# Shaping an antibody against ThiS

The target is thiamine biosynthesis protein ThiS from unclassified Saccharospirillum.

Target sequence: MALFVNGEVVQLDSGTTLAALMNERYGERDNMAVALNRMVVPRADWARTELNQADRLDVFHAVAGG

Starting antibody Fv, with heavy (HC) and light (LC) chains each numbered sequentially: VH: QVQLQESGPGLVKPSETLSLTCTVSGGSISSGSYTWGWIRQPPGKGLEWIGSIYYDGSTYYNPSLKSRVTISVDTSKNQFSLKMNSMTAADTAVYYCARKPSGGDFDIPPGLAEAFDYWGQGTLVTVSS VL: QSALTQPPSVSGAPGQRVAISCTGSSANTGGKGYFHWYQQLPRTAPKLLIYGDEERPSGVPDRFSGSQSGTSASLVITGLQPEDEADYFCQSVDFSLAALVFGTGTKVTVL

In silico complex, binder last:
């Protein structure tokens, strides 16, 4: 399947969860937020959030102290 | 005004590696607001997206080219680069670097994060013996 | 290969209206991709003309307009002027190729 990450097209295996994607691309960073199709997904929900073809992910890098 | 300028050799021998650099001025490549792309255009033909890079090193490649393409960033020089292995005559084209707004900023209008808003002037690369 | 087909050329007299189609092959955009348009003047780099189907960047005249219907898009130029003579490319996503794709290009000639 293919979807967008910050406007970039990315190919993923079917059944990939948001947690798996975030870990593969960004590792275990604490200061990140994600919106799926313009709706914020709390970090606690990433492991149970399934991704679909043509989904739009917006990944935000929170700046600590700033 | 942000400006992008491609640099590199205009002639590459078959089977060798193309190496191009895009220098960004009038803006910072370290900004989280943009990704930086490479697009090519064979003479008299259309455009082909090669790939893009975010300042943290995250890369996005056209799957048709991914096996022979590497895009990298050097934030200290405000530059990003393209390497393309195993060049053939079919790779003769004008190569452009370009900027694309990043979707990680909610202030970006819908769809703009998928479009290239500033382009370099392009550099012709000819693959010939 | 490009998944977006455009007519090779269109022409019009000054002041006339021309339209350029951009047709996706099958449902590759899936009706979920935005269409963007670029103007390429002779021997220059492309310039973003329309993004997000219908939005004009600052400095683009309102005689340029875009629209989208499912897997296809259209660029309309009204009040055609000599400086509009250029190549025009659409751009979208192809979800089957997992790539950003450009259309085949359309040369606009001002008579």
């Amino acid at each position: 399947m293919a979807l967008f990450v910050n406007g970039e097209v990315v190919q993923l295996d079917s059944g990939t969860t948001l947690a798996a994607l975030m870990n593969e691309r960004y590792g275990e960073r604490d200061n990140m937020a994600v919106a799926l199709n313009r709706m914020v997904v709390p970090r606690a929900d990433w492991a149970r959030t399934e991704l679909n073809q043509a989904d739009r992910l917006d990944v935000f890098h929170a700046v600590a102290g700033g | 005004q942000v400006q992008l300028q491609e640099s590199g050799p205009g002639l590459v021998k078959p089977s060798e590696t193309l190496s191009l650099t895009c220098t960004v001025s009038g803006g910072s490549i370290s900004s989280g607001s943009y990704t930086w792309g490479w697009i090519r255009q064979p003479p008299g033909k259309g455009l082909e997206w090669i790939g893009s890079i975010y300042y943290d090193g995250s890369t996005y490649y056209n799957p048709s080219l991914k096996s022979r393409v590497t895009i990298s960033v050097d934030t200290s020089k405000n530059q990003f680069s393209l390497k393309m292995n195993s060049m053939t005559a079919a790779d003769t084209a004008v190569y452009y670097c370009a900027r694309k707004p990043s979707g990680g900023d909610f202030d970006i209008p819908p769809g703009l994060a998928e479009a290239f808003d500033y382009w370099g002037q392009g550099t012709l690369v000819t693959v010939s013996s | 290969q490009s998944a977006l087909t455009q007519p090779p050329s269109v022409s019009g007299a000054p002041g006339q209206r021309v339209a350029i189609s951009c047709t996706g092959s099958s449902a590759n955009t899936g009706g979920k991709g935005y269409f963007h348009w670029y103007q390429q003047l002779p021997r220059t780099a492309p310039k973003l003309l329309i993004y997000g189907d219908e939005e004009r960047p600052s400095g683009v005249p309102d005689r340029f307009s875009g629209s989208q219907s499912g897997t296809s898009a259209s660029l309309v130029i009204t009040g055609l002027q000599p400086e509009d003579e250029a190549d025009y490319f659409c751009q979208s996503v192809d979800f089957s190729l997992a790539a950003l794709v450009f259309g085949t290009g359309t040369k606009v000639t001002v008579l």

Every structure and binding effect described here is predicted by computation, not measured.

## Step 1: HC Y54R and LC G33D

What happens when HC Y54R in CDR-H2 and LC G33D in CDR-L1 introduce charges?

Prediction: The modelled interface deteriorates. HC Tyr54 only grazes target His61, and LC Gly33 grazes target Arg56. Aspartate near arginine might seem attractive, but the variant cannot be placed reliably, so contacts cannot explain the loss. The starting design remains the current lead.

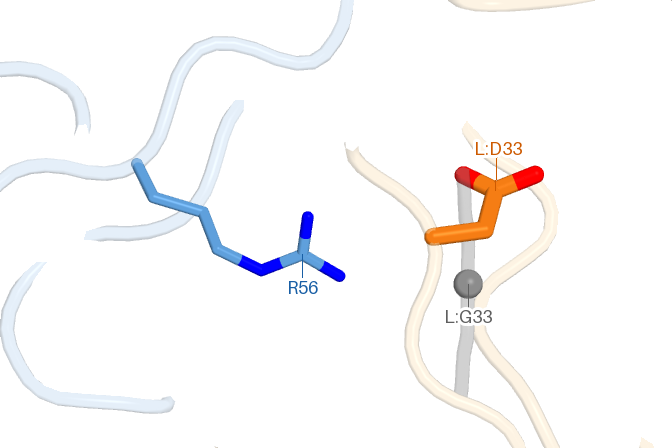
LC G33D near target Arg56, with the old residue gray, the new one orange and target residues blue. The close-ups each come from a single predicted structure, whose polar contacts are dashed; the text follows the consensus of the predictions, so the two can differ.

## Step 2: HC T35F and LC L100W

Is there room for two aromatics, HC T35F in CDR-H1 and LC L100W in CDR-L3?

Prediction: A large predicted gain makes this the current lead. HC Phe35 gives up threonine's hydrogen bond to target Glu8 but rests against both Asn6 and Glu8. Where LC Leu100 meets only target Val9, tryptophan covers Phe4, Glu8 and Val9 and hydrogen-bonds to Glu8, while HC Glu114 loses contact with Phe4. Broader packing with a replacement hydrogen bond probably helps, though neither substitution can be credited alone.

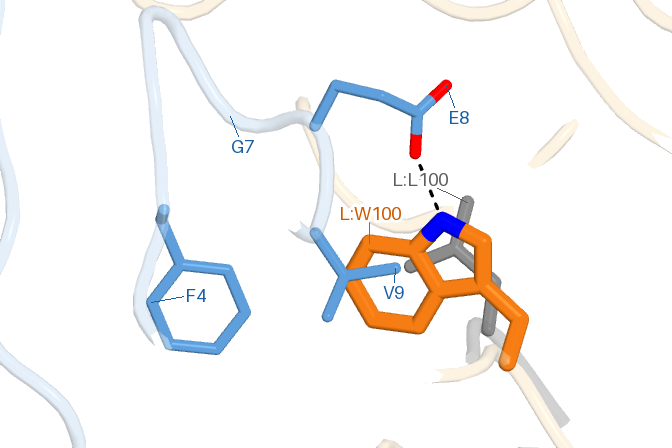
LC L100W beside target Phe4, Gly7, Glu8 and Val9.

## Step 3: HC D56A and LC F95M

What if HC D56A removes a CDR-H2 charge while LC F95M swaps a CDR-L3 ring for a flexible chain?

Prediction: The pair is predicted to weaken binding greatly and is dropped. HC Ala56 loses aspartate's faint contacts with target Tyr26 and His61. LC Met95 keeps phenylalanine's partners, target Ala2, Phe4, Gln53 and Ala54, but HC Lys100 loses its hydrogen bond to the target Gly7 backbone. These modest changes only partly explain the result.

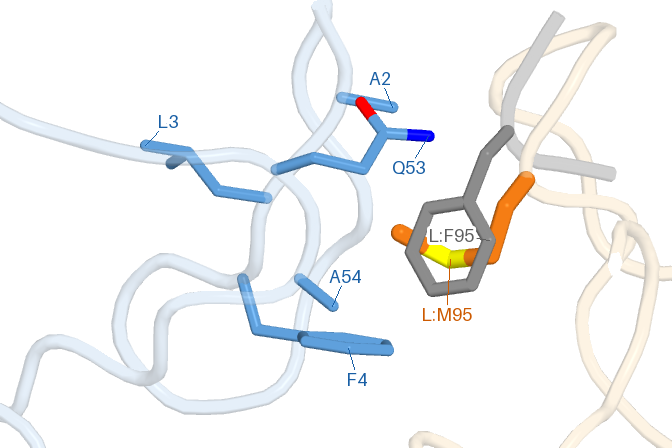
LC F95M among target Ala2, Phe4, Gln53 and Ala54.

## Step 4: HC Y60Q and LC F95I

Can HC Y60Q in CDR-H2 and LC F95I stand in for two aromatics?

Prediction: No, the predicted loss is large. In the current lead, HC Tyr60 lies against target Glu8, Val10 and Arg25, and LC Phe95 covers the patch around target Phe4. The variant has no dependable pose, so lost packing surface is only a possible cause.

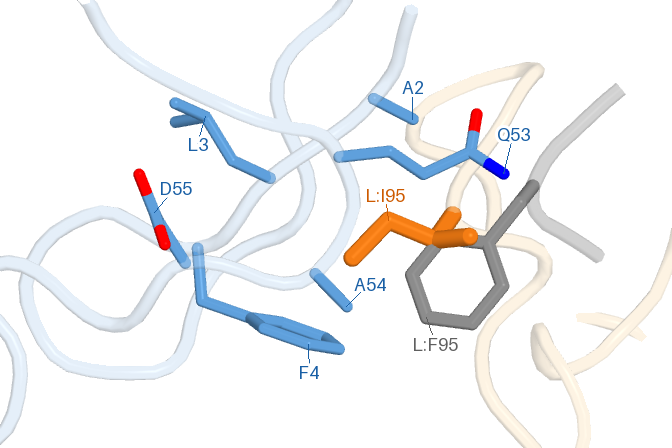
LC F95I laid onto the earlier pose, near target Ala2, Phe4, Gln53 and Ala54.

## Step 5: HC F35K and HC K100N

Suppose HC F35K and HC K100N move a positive charge from CDR-H3 to CDR-H1: what follows?

Prediction: The move is computed to be highly unfavorable. It removes HC Lys100, with its salt bridge to target Glu8 and hydrogen bond to Gly7, along with the ring against target Asn6. The new contacts are uncertain, but lysine at HC position 35 apparently cannot compensate.

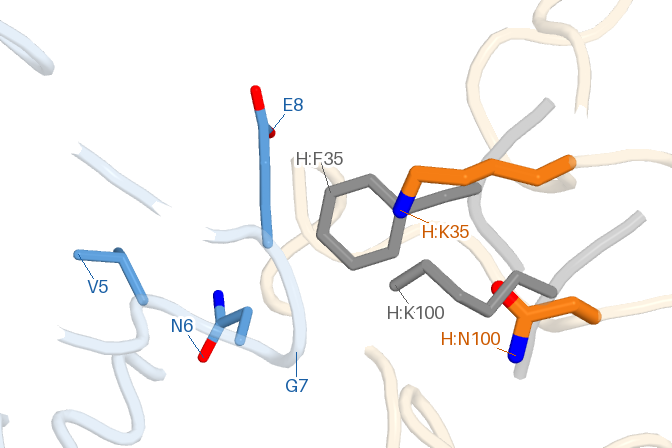
HC F35K and HC K100N with target Val5, Asn6, Gly7 and Glu8.

## Step 6: HC Y60W and LC A99I

How does extra bulk fare, with HC Y60W and, in CDR-L3, LC A99I?

Prediction: Binding is predicted to weaken. HC Trp60 keeps target Glu8 but loses Val10 and Arg25, while LC Ile99, like alanine, merely brushes target Val9. Three supporting contacts also disappear: framework HC Trp49 against target Val9, the HC Ser52 hydrogen bond to target Glu8, and the HC Thr59 backbone bond to target Arg25. The larger ring may unsettle this region.

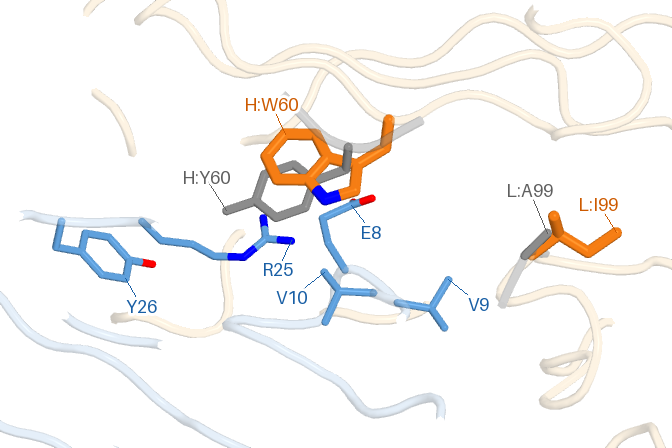
HC Y60W and LC A99I with target Glu8, Val9, Val10, Arg25 and Tyr26.

## Step 7: HC S52L and HC G104K

What comes of enlarging two small residues, through HC S52L in CDR-H2 and HC G104K in CDR-H3?

Prediction: The modelled interface deteriorates sharply. HC Leu52 cannot make serine's hydrogen bond to target Glu8, and the pose shifts. HC Gly104 skims target Asn6, Asp58 and Phe60, whereas lysine ends up near target Arg25, where repulsion is plausible. HC Phe106 finds new partners, but the HC Trp49 and Thr59 contacts vanish.

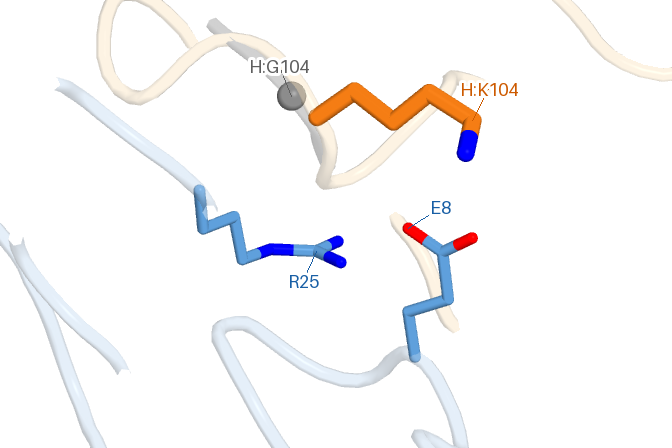
HC G104K near target Glu8 and Arg25, with the old binder laid onto the new pose.

## Step 8: HC F35L and LC F95Y

Do the milder substitutions HC F35L and LC F95Y make a difference?

Prediction: They bring a predicted loss. HC Leu35 still meets target Asn6 and Glu8, and LC Tyr95 retains phenylalanine's partners. HC Asp56 even gains a hydrogen bond to target His61, so the contacts leave this outcome unexplained.

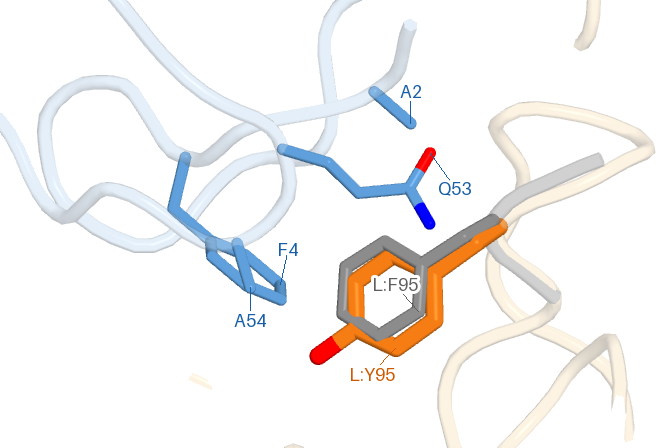
LC F95Y with target Ala2, Phe4, Gln53 and Ala54.

## Step 9: HC K100N and LC W100Y

Can other hydrogen-bonding side chains serve, as in HC K100N with LC W100Y?

Prediction: This pair is predicted to weaken binding severely. Both original residues engage target Glu8, HC Lys100 by a salt bridge and LC Trp100 by packing and a hydrogen bond. The replacements may leave that acid poorly satisfied, although no trustworthy pose emerges to show it.

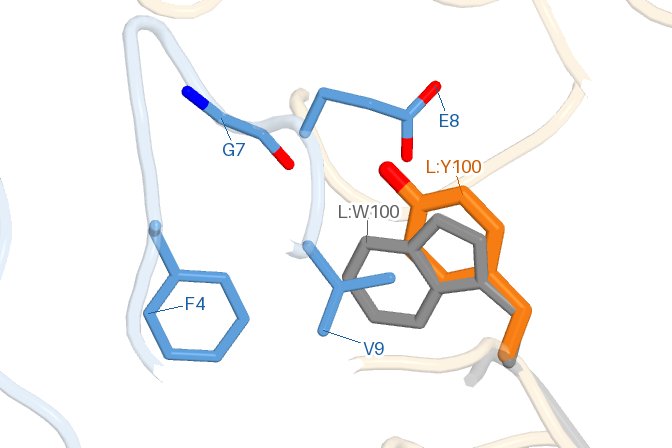
LC W100Y laid onto the earlier pose, beside target Phe4, Gly7, Glu8 and Val9.

## Step 10: HC S52F and LC V93I

What does added hydrophobic surface do, from HC S52F and, in CDR-L3, LC V93I?

Prediction: The result is a large predicted loss. HC Phe52 forfeits the hydrogen bond to target Glu8 and finds no lasting partner. LC Ile93 keeps target Phe4 but loses Val9. The pose shifts, as in step 7, suggesting that HC position 52 suits a small polar residue.

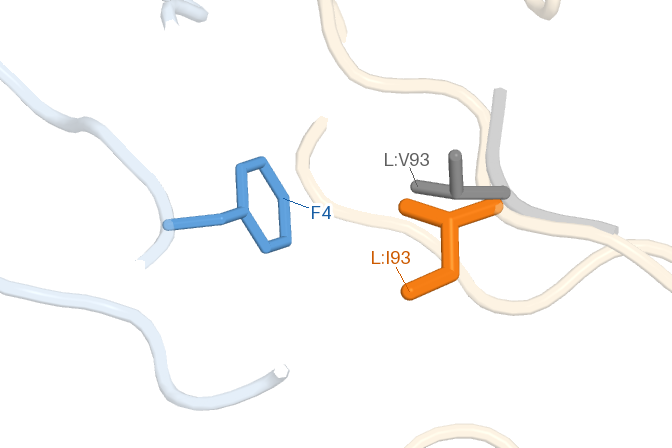
LC V93I near target Phe4, with the old binder laid onto the new pose.

## Step 11: HC F35N and LC Y34K

What if HC F35N and, in CDR-L1, LC Y34K replace rings with polar side chains?

Prediction: Predicted binding is essentially unchanged, and the step 2 design remains the current lead. HC Asn35 stays against target Glu8 and trades packing for a hydrogen bond to the Asn6 backbone. LC Lys34 loses only tyrosine's glancing contact with target Arg56. New hydrogen bonds, including HC Ser102 to target Asn6, may offset the missing rings.

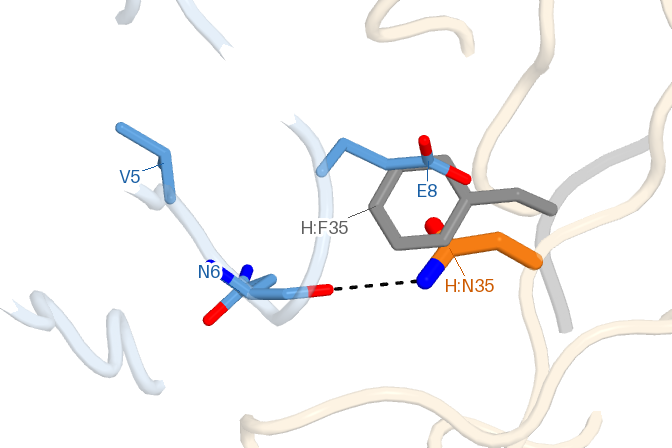
HC F35N with target Val5, Asn6 and Glu8.

## Step 12: HC F35I and HC Y60M

Are nonaromatic hydrophobic residues enough, as in HC F35I with HC Y60M?

Prediction: They are computed to be strongly unfavorable. Both retain only target Glu8: HC Ile35 loses target Asn6, and HC Met60 loses target Val10 and Arg25. The same supporting contacts disappear as in step 6, so shape appears to matter beyond hydrophobicity.

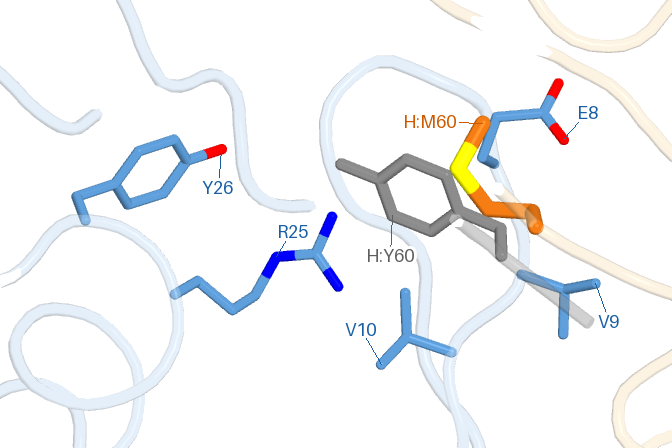
HC Y60M with target Glu8, Val9, Val10, Arg25 and Tyr26.

## Step 13: LC F95T and LC A98H

How does a more polar CDR-L3 perform, with LC F95T and LC A98H?

Prediction: The modelled interface deteriorates greatly. The current lead sets LC Phe95 against the target Phe4 patch and LC Ala98 against target Gln11. Threonine may cover too little, or histidine may crowd its site, but the variant's placement is too uncertain to tell.

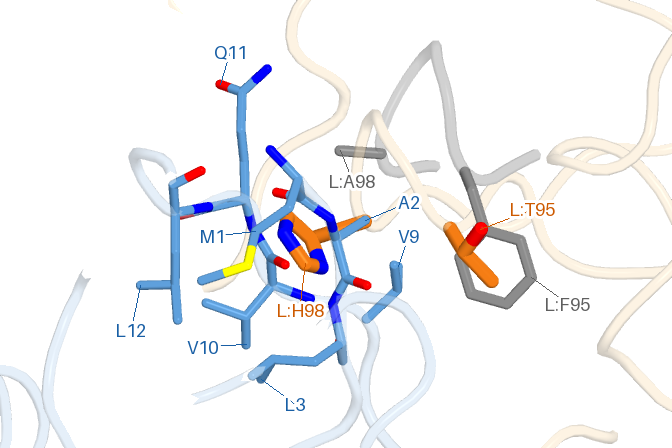
LC F95T and LC A98H laid onto the earlier pose, near target Ala2, Val9 and Gln11.

## Step 14: HC K100P and HC F106L

How does CDR-H3 respond to HC K100P and HC F106L?

Prediction: A large predicted loss follows. Proline lacks the charge that HC Lys100 offers target Glu8 and may distort the loop, while leucine replaces a ring lying against target Arg38 and Phe60. No reliable pose is found, and either substitution could be responsible.

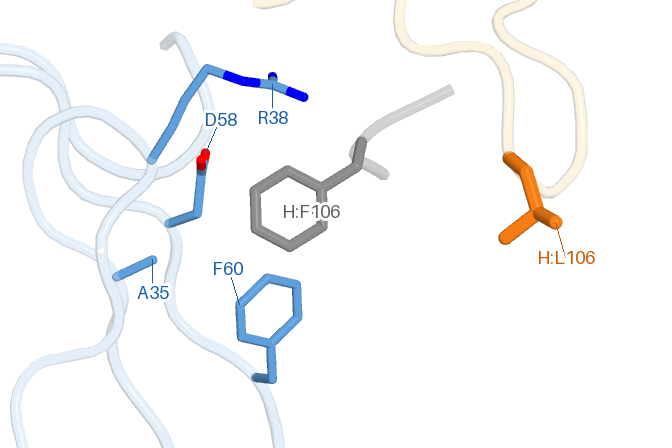
HC F106L laid onto the earlier pose, with target Ala35, Arg38, Asp58 and Phe60.

## Step 15: HC G103P and LC F95L

What about stiffening CDR-H3 with HC G103P, alongside LC F95L?

Prediction: The combination is computed to be unfavorable. HC Gly103 shares a backbone hydrogen bond with target Asn6, whereas proline, which has no backbone NH, only leans against it. LC Leu95 keeps target Ala2, Phe4 and Gln53 but misses Ala54. Both changes could contribute.

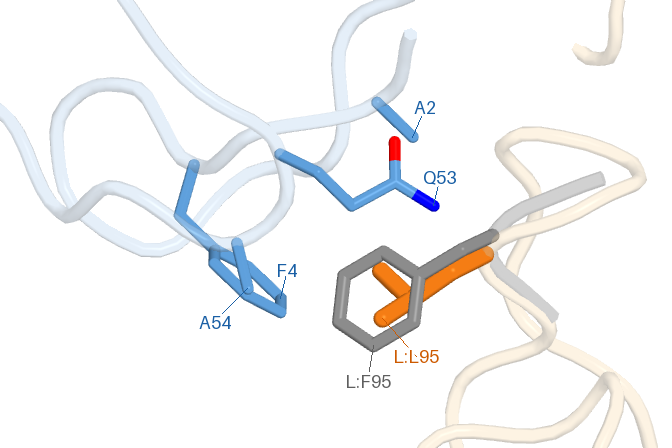
LC F95L with target Ala2, Phe4, Gln53 and Ala54.

## Step 16: HC A113S and HC E114Q

What results when HC A113S adds a hydroxyl to CDR-H3 and HC E114Q removes a charge?

Prediction: The pair is predicted to strengthen binding and becomes the current lead. HC Ser113, like alanine, hardly reaches target Gly7. HC Gln114 surrenders the salt bridge to target Arg56 and just brushes Phe4, and HC Phe106 leaves target Phe60. However, HC Tyr60 gains a hydrogen bond to target Tyr26, and LC Phe95 a backbone one to target Ala2, so the benefit may be indirect.

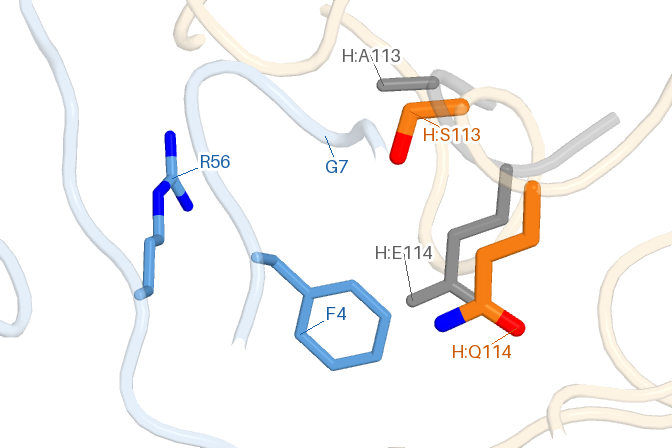
HC E114Q and HC A113S with target Phe4, Gly7 and Arg56.

## Step 17: HC F35N and HC Y60R

How does HC F35N fare when its partner is HC Y60R?

Prediction: Binding is predicted to weaken greatly. HC Asn35 now meets target Glu8 but not Asn6. HC Arg60 keeps target Glu8 and Val10, loses the Tyr26 bond and brings positive charge close to Arg25. Repulsion may explain why the HC Trp49 and Thr59 contacts also go.

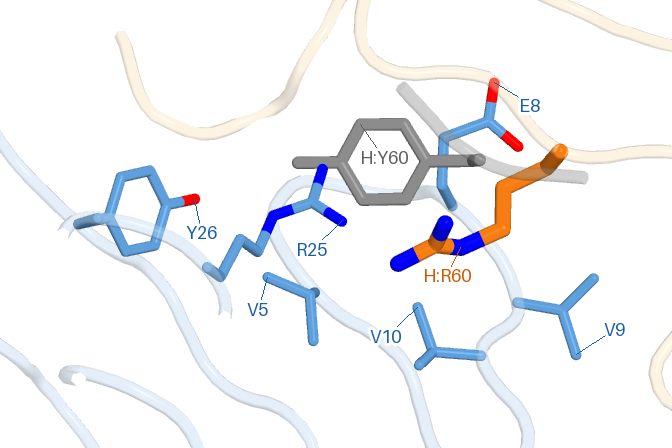
HC Y60R with target Glu8, Val10, Arg25 and Tyr26.

## Step 18: HC Y60F and HC G104L

What if HC Y60F removes a hydroxyl while HC G104L adds a hydrophobic side chain?

Prediction: The modelled interface improves, and both substitutions are kept. HC Phe60 loses the bond to target Tyr26 but holds Glu8, Val10 and Arg25 and adds Val5. HC Leu104 nestles against target Asn6, Asp58 and Phe60, where glycine offers little contact. HC Asp56 also hydrogen-bonds to target His61. Fuller packing probably helps, though the two contributions cannot be separated.

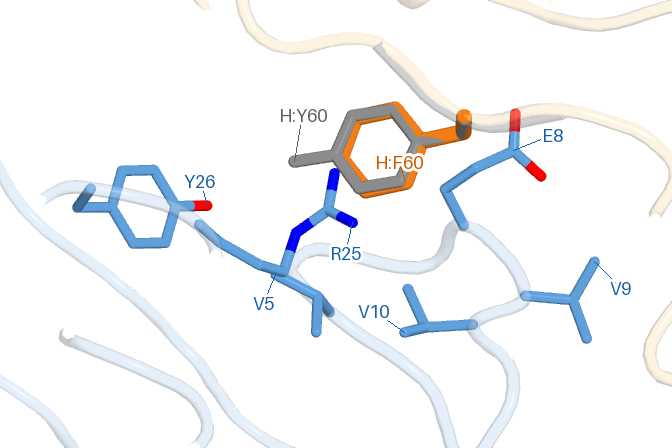
HC Y60F with target Val5, Glu8, Val10, Arg25 and Tyr26.

## What this target wants

The best design overall comes from step 18 and shows a large predicted gain over the start, with a confidently modelled interface. It carries HC T35F, Y60F, G104L, A113S and E114Q, plus LC L100W.

Final sequence: VH: QVQLQESGPGLVKPSETLSLTCTVSGGSISSGSYFWGWIRQPPGKGLEWIGSIYYDGSTFYNPSLKSRVTISVDTSKNQFSLKMNSMTAADTAVYYCARKPSGLDFDIPPGLSQAFDYWGQGTLVTVSS VL: QSALTQPPSVSGAPGQRVAISCTGSSANTGGKGYFHWYQQLPRTAPKLLIYGDEERPSGVPDRFSGSQSGTSASLVITGLQPEDEADYFCQSVDFSLAAWVFGTGTKVTVL

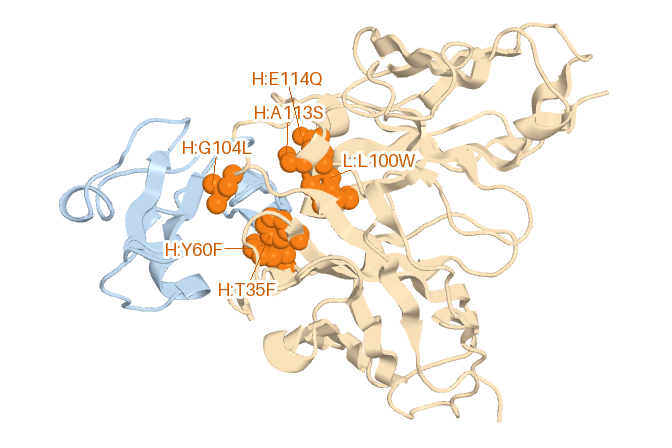
The whole final complex, with the target pale blue, the binder pale orange and side chains that differ from the start as orange spheres.

The predictions favor a binder centered on target Glu8, with a positive charge from HC Lys100, a small hydroxyl from HC Ser52 and a broad, hydrogen-bonding ring from LC Trp100. Around that center they favor phenylalanine at LC position 95 for the target Phe4 patch, and phenylalanine or tyrosine at HC position 60 for target Val10 and Arg25. Near target Asn6, they favor HC Gly103, Leu104 and Phe35, although asparagine is tolerated at HC position 35 in one pairing. The salt bridge to target Arg56 appears dispensable.

Because every substitution comes paired with another, these preferences are inferences. On that basis, the predictions argue against bulk at HC position 52, positive charge beside target Arg25, replacing the six-membered rings at HC position 60 and LC position 95 with other shapes, and giving up HC Lys100.